Designing a minibinder against PAI 1

The target was protease synthase and sporulation negative regulatory protein PAI 1 from Pseudoalteromonas.

Target sequence: MPNATIRPAVPSDALKLAALSIQVWLDTYAVQGLRQEYAEYALSTFTETYFISLLQQEEISIYIATHQGAIQGYIQANRHSRYHQQDLGFEVERLYVLGRFQGCGIGRRLLSHMVDKLGERYWLYTWVENESNRFYEKLGLALIGKHRFQFHQWEIENNVYHAQGISHTAL

Starting binder: MLELLEERELENIPGYKSLEVKLFRRKEDGKLILRIEIYHILKNGVAQLIFFEEYEDPSEEEMKNAMEYIEYQAKHITFRI

Predicted complex (target, then binder):
Amino acid sequence: MPNATIRPAVPSDALKLAALSIQVWLDTYAVQGLRQEYAEYALSTFTETYFISLLQQEEISIYIATHQGAIQGYIQANRHSRYHQQDLGFEVERLYVLGRFQGCGIGRRLLSHMVDKLGERYWLYTWVENESNRFYEKLGLALIGKHRFQFHQWEIENNVYHAQGISHTAL
Amino acid sequence: MLELLEERELENIPGYKSLEVKLFRRKEDGKLILRIEIYHILKNGVAQLIFFEEYEDPSEEEMKNAMEYIEYQAKHITFRI
Repeated sequence: MPNATIRPAVPSDALKLAALSIQVWLDTYAVQGLRQEYAEYALSTFTETYFISLLQQEEISIYIATHQGAIQGYIQANRHSRYHQQDLGFEVERLYVLGRFQGCGIGRRLLSHMVDKLGERYWLYTWVENESNRFYEKLGLALIGKHRFQFHQWEIENNVYHAQGISHTAL
Repeated sequence: MLELLEERELENIPGYKSLEVKLFRRKEDGKLILRIEIYHILKNGVAQLIFFEEYEDPSEEEMKNAMEYIEYQAKHITFRI
């Protein structure tokens, strides 16, 4: 099993982040095969230039899990985004682990690391058909709503989860 | 009934060529409704509504910050995991 270490991403990681993101994103969303619009989105979005730009944004934090120089996963957080104008802590925008390394605890380690850096309050949304819903439910996050947007002729529906921190208070 | 309060066009958004955000106000059953919308502007000029939110009897702060909020949402509207 991989003995990954976790460190902040740097600009020289950007190409690896792009390639990894394409693999994980396509594995998640191409459930019926790869449609033209999805292919265009993935290849136009996940680029080296895109990740270099993200690393320059003050509100964005990216940590990678690496083993002997090879990236296995990453977490991307945003401290400024809000759900329905509410400040729910940082947003986990992406928690991507290469398929071969899923189920090894890397996602949980990356999330724990970000919590250590940015606090225990966070939120995220993930596609309702994404297998990751089970992961967040097992972590005990509260399902607080839905987030829907239209992508061409498809409505993309997401569940919104919130972690209030270590507090035992619901609500 | 729907009153346009403000609109703004955004360019160079990943996954979209051009987006437009709009803020609206209406009264419904004695309540004030703030509605915020994001449109994808297609090559042929057609606007497709891709996202909206509504706020019933919005607070002064929700009204004040609505444009900044929806503009940020539009710049970051994307798939997440």

All structures and binding effects here are predictions, not measurements, and may be mistaken.

The first candidate, F51Y with H76R, ranked better than the start and became the working design. On binder strand 4, Y51 extended its packing from target H147 to R148 and F149. In the binder's C-terminal loop, H76 had only grazed the target, whereas the longer, positively charged arginine formed salt bridges with target E91 and E93. Either mutation could have supplied the gain.

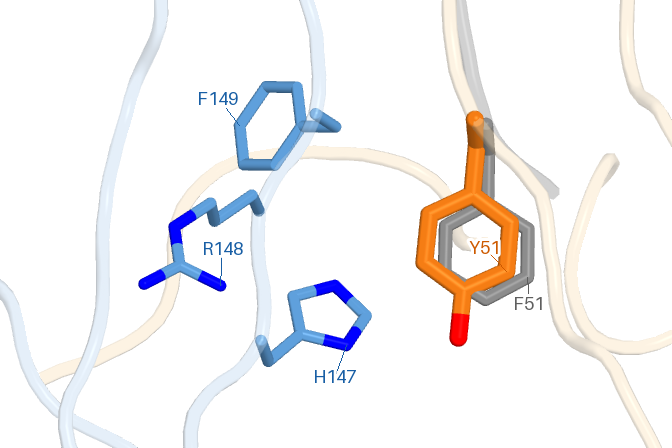
F51Y beside target H147, R148 and F149, with the old side chain gray, the new one orange and target residues blue. Only one of the repeated predictions is pictured each time, with dashes for its possible hydrogen bonds; the text counts only contacts that most of the models share.

I50L with Y69W ranked far worse. On strand 4, L50 preserved the backbone pairing with target Q150. On the binder helix, W69 still lay against target R82, H84 and Q85 but lost tyrosine's hydrogen bond to the H84 backbone. Binder E62 and Y72 also lost contacts, suggesting a poorly seated helix.

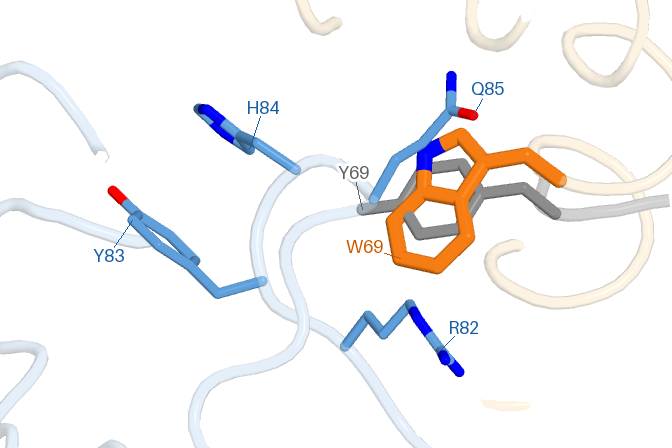
Y69W against target R82, Y83, H84 and Q85.

Combining L49F, Y51F, E53F and F79M also ranked far worse. No reliable pose emerged, leaving the cause uncertain. One suspect was binder F79, whose ring had sat among target W25, Y29, Y38, Y41, F149, F151 and I156, a largely aromatic pocket that flexible methionine might fill poorly.

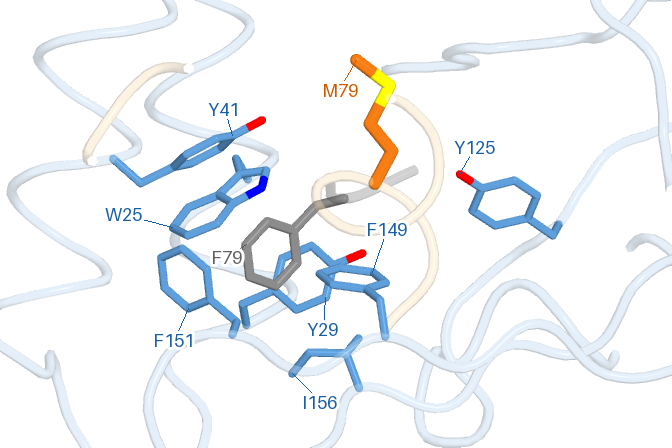
F79M, laid onto the earlier pose, among target W25, Y29, Y41, F149 and F151.

The candidate carrying N65H, Y69F and R80G ranked far worse and could not be placed with confidence. It removed the binder's Y69 hydroxyl and the R80 side chain, which had paired with target E91 and rested against E93 and Y125. Binder N65 had made little contact.

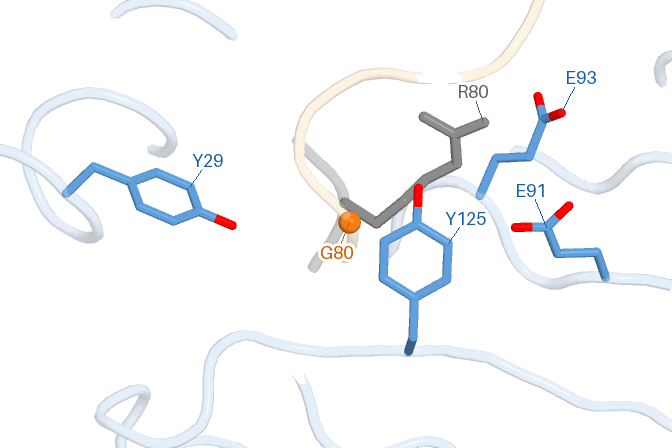
R80G near target Y29, E91, E93 and Y125.

Together, K22R, I41W, Q73I and T78P ranked worse. Binder positions 22 and 41 stayed out of steady contact, and I73 lost a glancing touch on target R82. Proline at 78 added packing against target F149 but gave up threonine's hydrogen bond to Y41. Binder Y72 also lost target E59 and H80, and new hydrogen bonds elsewhere apparently did not compensate.

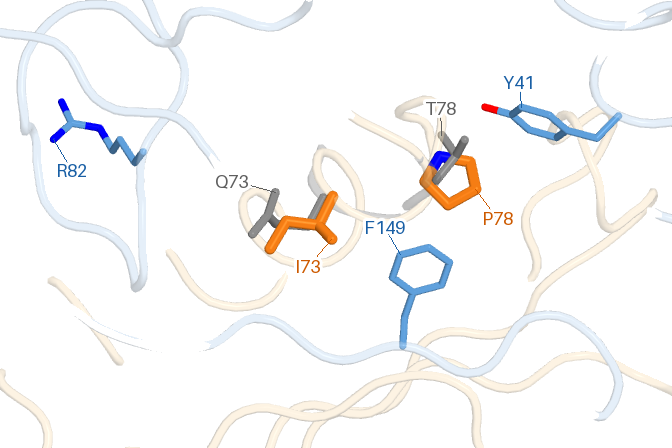
T78P and Q73I with target Y41, R82 and F149.

Y69S, Y72K and I77Y ranked far worse, with no dependable pose. The helix tyrosines had covered much of the target loop from H80 to Q85, and neither small serine nor flexible lysine would be expected to reproduce those flat surfaces.

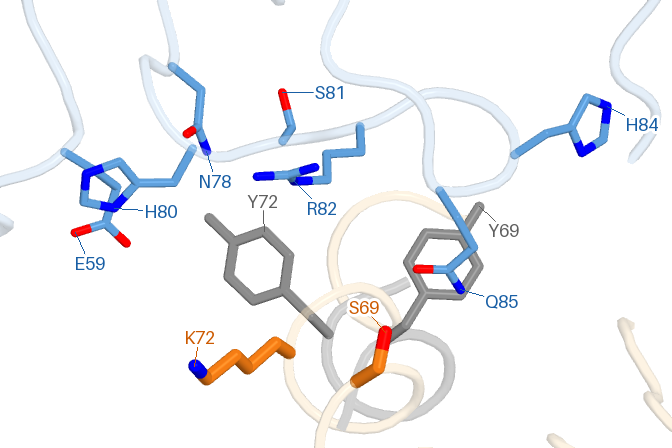
Y69S and Y72K facing target E59, N78, H80, S81, R82, H84 and Q85.

The combination of I41K, E53D and I77P ranked better and was carried forward. Binder K41 made no lasting contact. On strand 4, the shorter aspartate hydrogen-bonded to target H84, where glutamate had merely packed. Position 77 moved from target F149 to E93 and R94, perhaps because proline constrained the loop into a suitable shape. Binder P14 and G15 gained contacts too, although R76 lost its bridge to target E91.

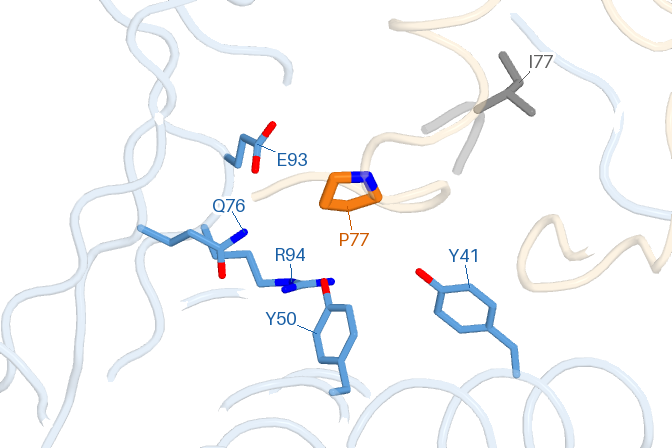
I77P near target E93 and R94, with the old binder laid onto the new pose.

Against this new working design, Y16K with Y69V ranked far worse. On strand 2, Y16 had bonded to the target Q150 backbone and leaned on F151; lysine held neither. V69 kept only packing against target Q85, losing its predecessor's hold on R82 and H84.

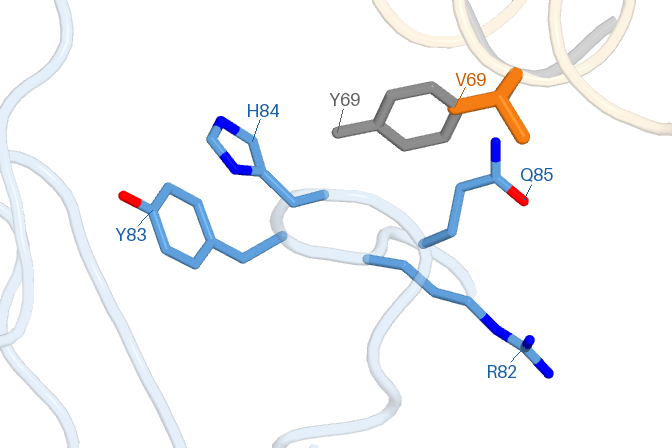
Y69V beside target R82, Y83, H84 and Q85.

Restoring starting residues through Y51F, D53E, R76H and P77I ranked far worse. The hydrogen bond to target H84, the salt bridge to E93 and the packing against R94 made by these positions all disappeared. This supported the earlier mutations as a group without separating their contributions.

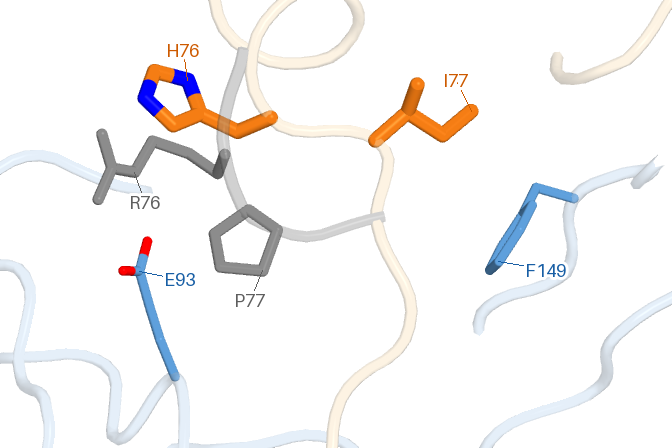
P77I and R76H near target E93 and F149, with the old binder laid onto the new pose.

With L49K, Y69F and F79Y, the candidate ranked far worse, and its placement was uncertain. Binder L49 had been peripheral, so the likelier causes were the hydroxyl removed at 69, where tyrosine bonded to the target backbone, or the hydroxyl added to the pocket-filling ring at 79.

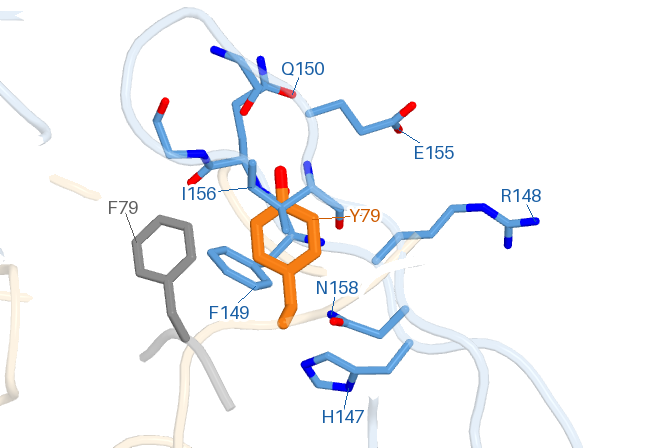
F79Y, laid onto the earlier pose, near target F149, F151 and I156.

Y16F, D53H and F79Y likewise ranked far worse and yielded no trustworthy pose. Binder Y69 was intact this time, but the hydrogen bonds to target Q150 and H84 were put at risk, so F79Y still could not be blamed alone.

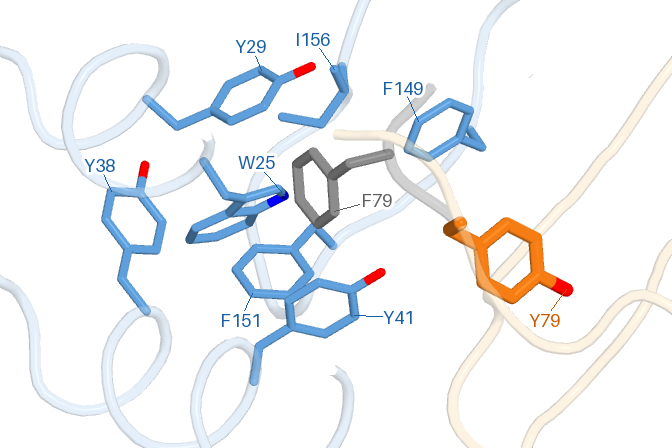
F79Y among target W25, Y29, Y38, Y41, F149, F151 and I156.

Pairing Y69Q with F79L ranked far worse, again without a reliable complex. Glutamine could still donate hydrogen bonds and leucine was still hydrophobic, which suggested that ring shape mattered at one or both sites.

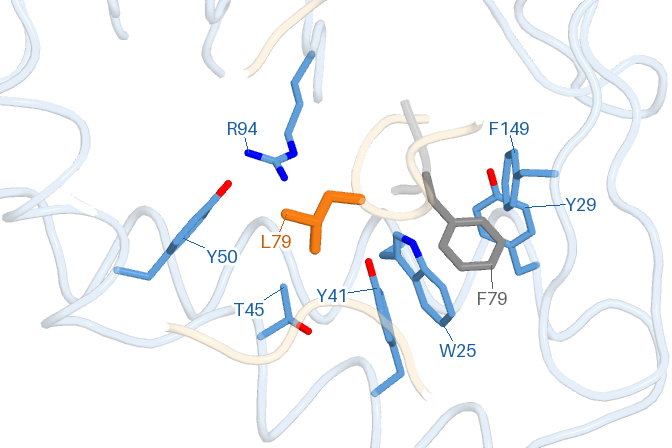
F79L with target W25, Y29, Y41 and F149.

Y16M plus D53N ranked far worse and left the pose unresolved. Methionine lacked the hydroxyl for bonding to the target Q150 backbone, while asparagine removed a negative charge beside target H84; either might have mattered.

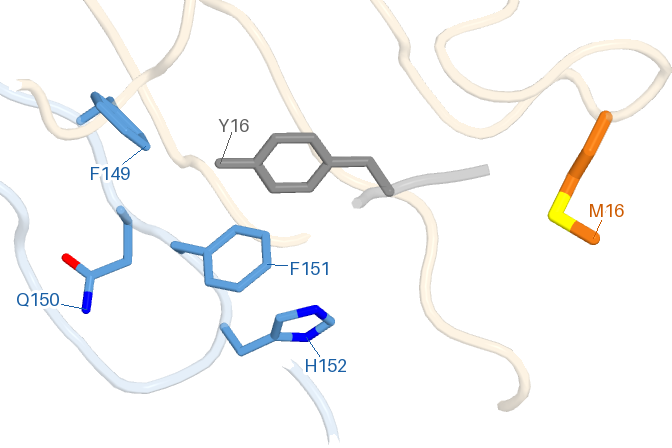
Y16M, laid onto the earlier pose, beside target F149, Q150, F151 and H152.

Next came Y55T, E62Q and Q73E, which ranked far worse. On strand 4, the small threonine no longer reached target H84 and Q85. On the helix, Q62 retained glutamate's contacts, but E73 lost the hydrogen bond to target S81. Binder P14, G15 and Y16 also shed contacts, hinting at a wider shift.

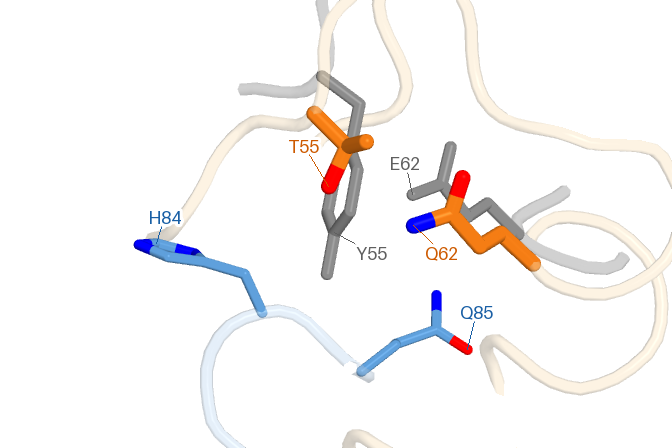
E62Q and Y55T next to target H84 and Q85.

The set of Y55N, E62R, R76Q and I81V ranked far worse, with no pose reliable enough to show why. Asparagine removed the ring that had lain against target H84 and Q85, R62 reversed a charge beside Q85, and neutral Q76 could not form a salt bridge with target E93. At the binder's C terminus, valine shortened a side chain that had nestled among target V92, R94, L95, L124, T126 and Y136.

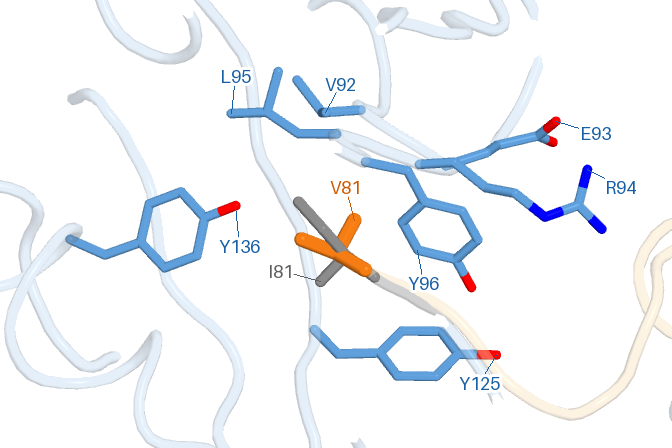
I81V among target V92, E93, R94, L95, Y96, Y125 and Y136.

A candidate with K43L, Q48H, Y55F and T78W ranked better and became the working design. Binder position 43 remained out of steady contact, and H48 lost a bond to the target H152 backbone. F55 kept the packing against target H84 and Q85, so the tyrosine hydroxyl appeared dispensable. W78 exchanged target Y41 for H147 while retaining F149. Its broad ring plausibly suited that aromatic surface, though it was never tested alone.

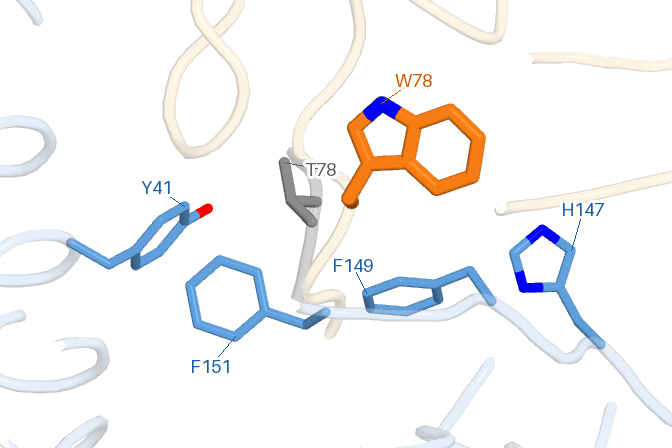
T78W beside target Y41, H147, F149 and F151.

Adding D53H, E54S, R80N and I81N gave a candidate that ranked worse. On strand 4, H53 packed against target H84 without aspartate's hydrogen bond, and S54 lost only a marginal contact. In the terminal loop, N80 reduced the salt bridge with target E91 to a hydrogen bond. N81 bonded to target L95 and T126 but gave up isoleucine's packing, probably a poor trade in a largely hydrophobic site.

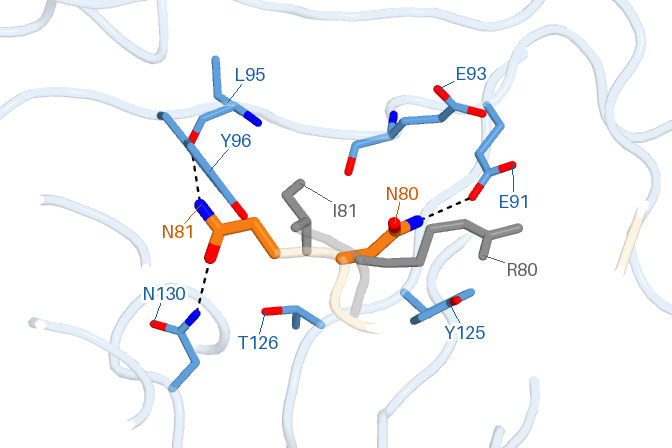
I81N and R80N with target E91, E93, L95, Y125, T126 and N130.

The best design overall was the working design that emerged from K43L, Q48H, Y55F and T78W, which also carried F51Y, H76R, I41K, E53D and I77P. It ranked far better than the start, and its interface was predicted with confidence.

Final binder: MLELLEERELENIPGYKSLEVKLFRRKEDGKLILRIEIYHKLLNGVAHLIYFDEFEDPSEEEMKNAMEYIEYQAKRPWFRI

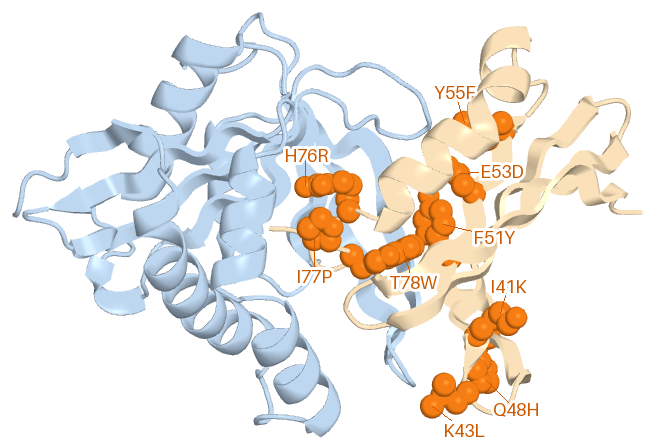
The whole final complex, with the target pale blue, the binder pale orange and side chains that differ from the start as orange spheres.

The predictions favored a binder anchored by its C-terminal loop. There it had phenylalanine at 79 in the target's aromatic pocket, isoleucine at 81 against target V92, L95 and L124, and arginines at 76 and 80 opposite target E93 and E91. Proline at 77 and tryptophan at 78 both arrived in candidates that ranked better. Along the target loop from H80 to Q85, the favored binder residues were tyrosines at 69 and 72, glutamine at 73, aspartate at 53 and an aromatic ring at 55. Along the target strand from H147 to F151, they were tyrosines at 16 and 51, with backbone pairing from position 50.

Because mutations always came in groups, these preferences remained inferences. The clearest warning was that every candidate replacing binder Y16, Y69 or F79 ranked far worse, even when the replacement was another aromatic residue. The predictions also argued against neutralizing either loop arginine, shrinking position 55, or making position 81 smaller or polar.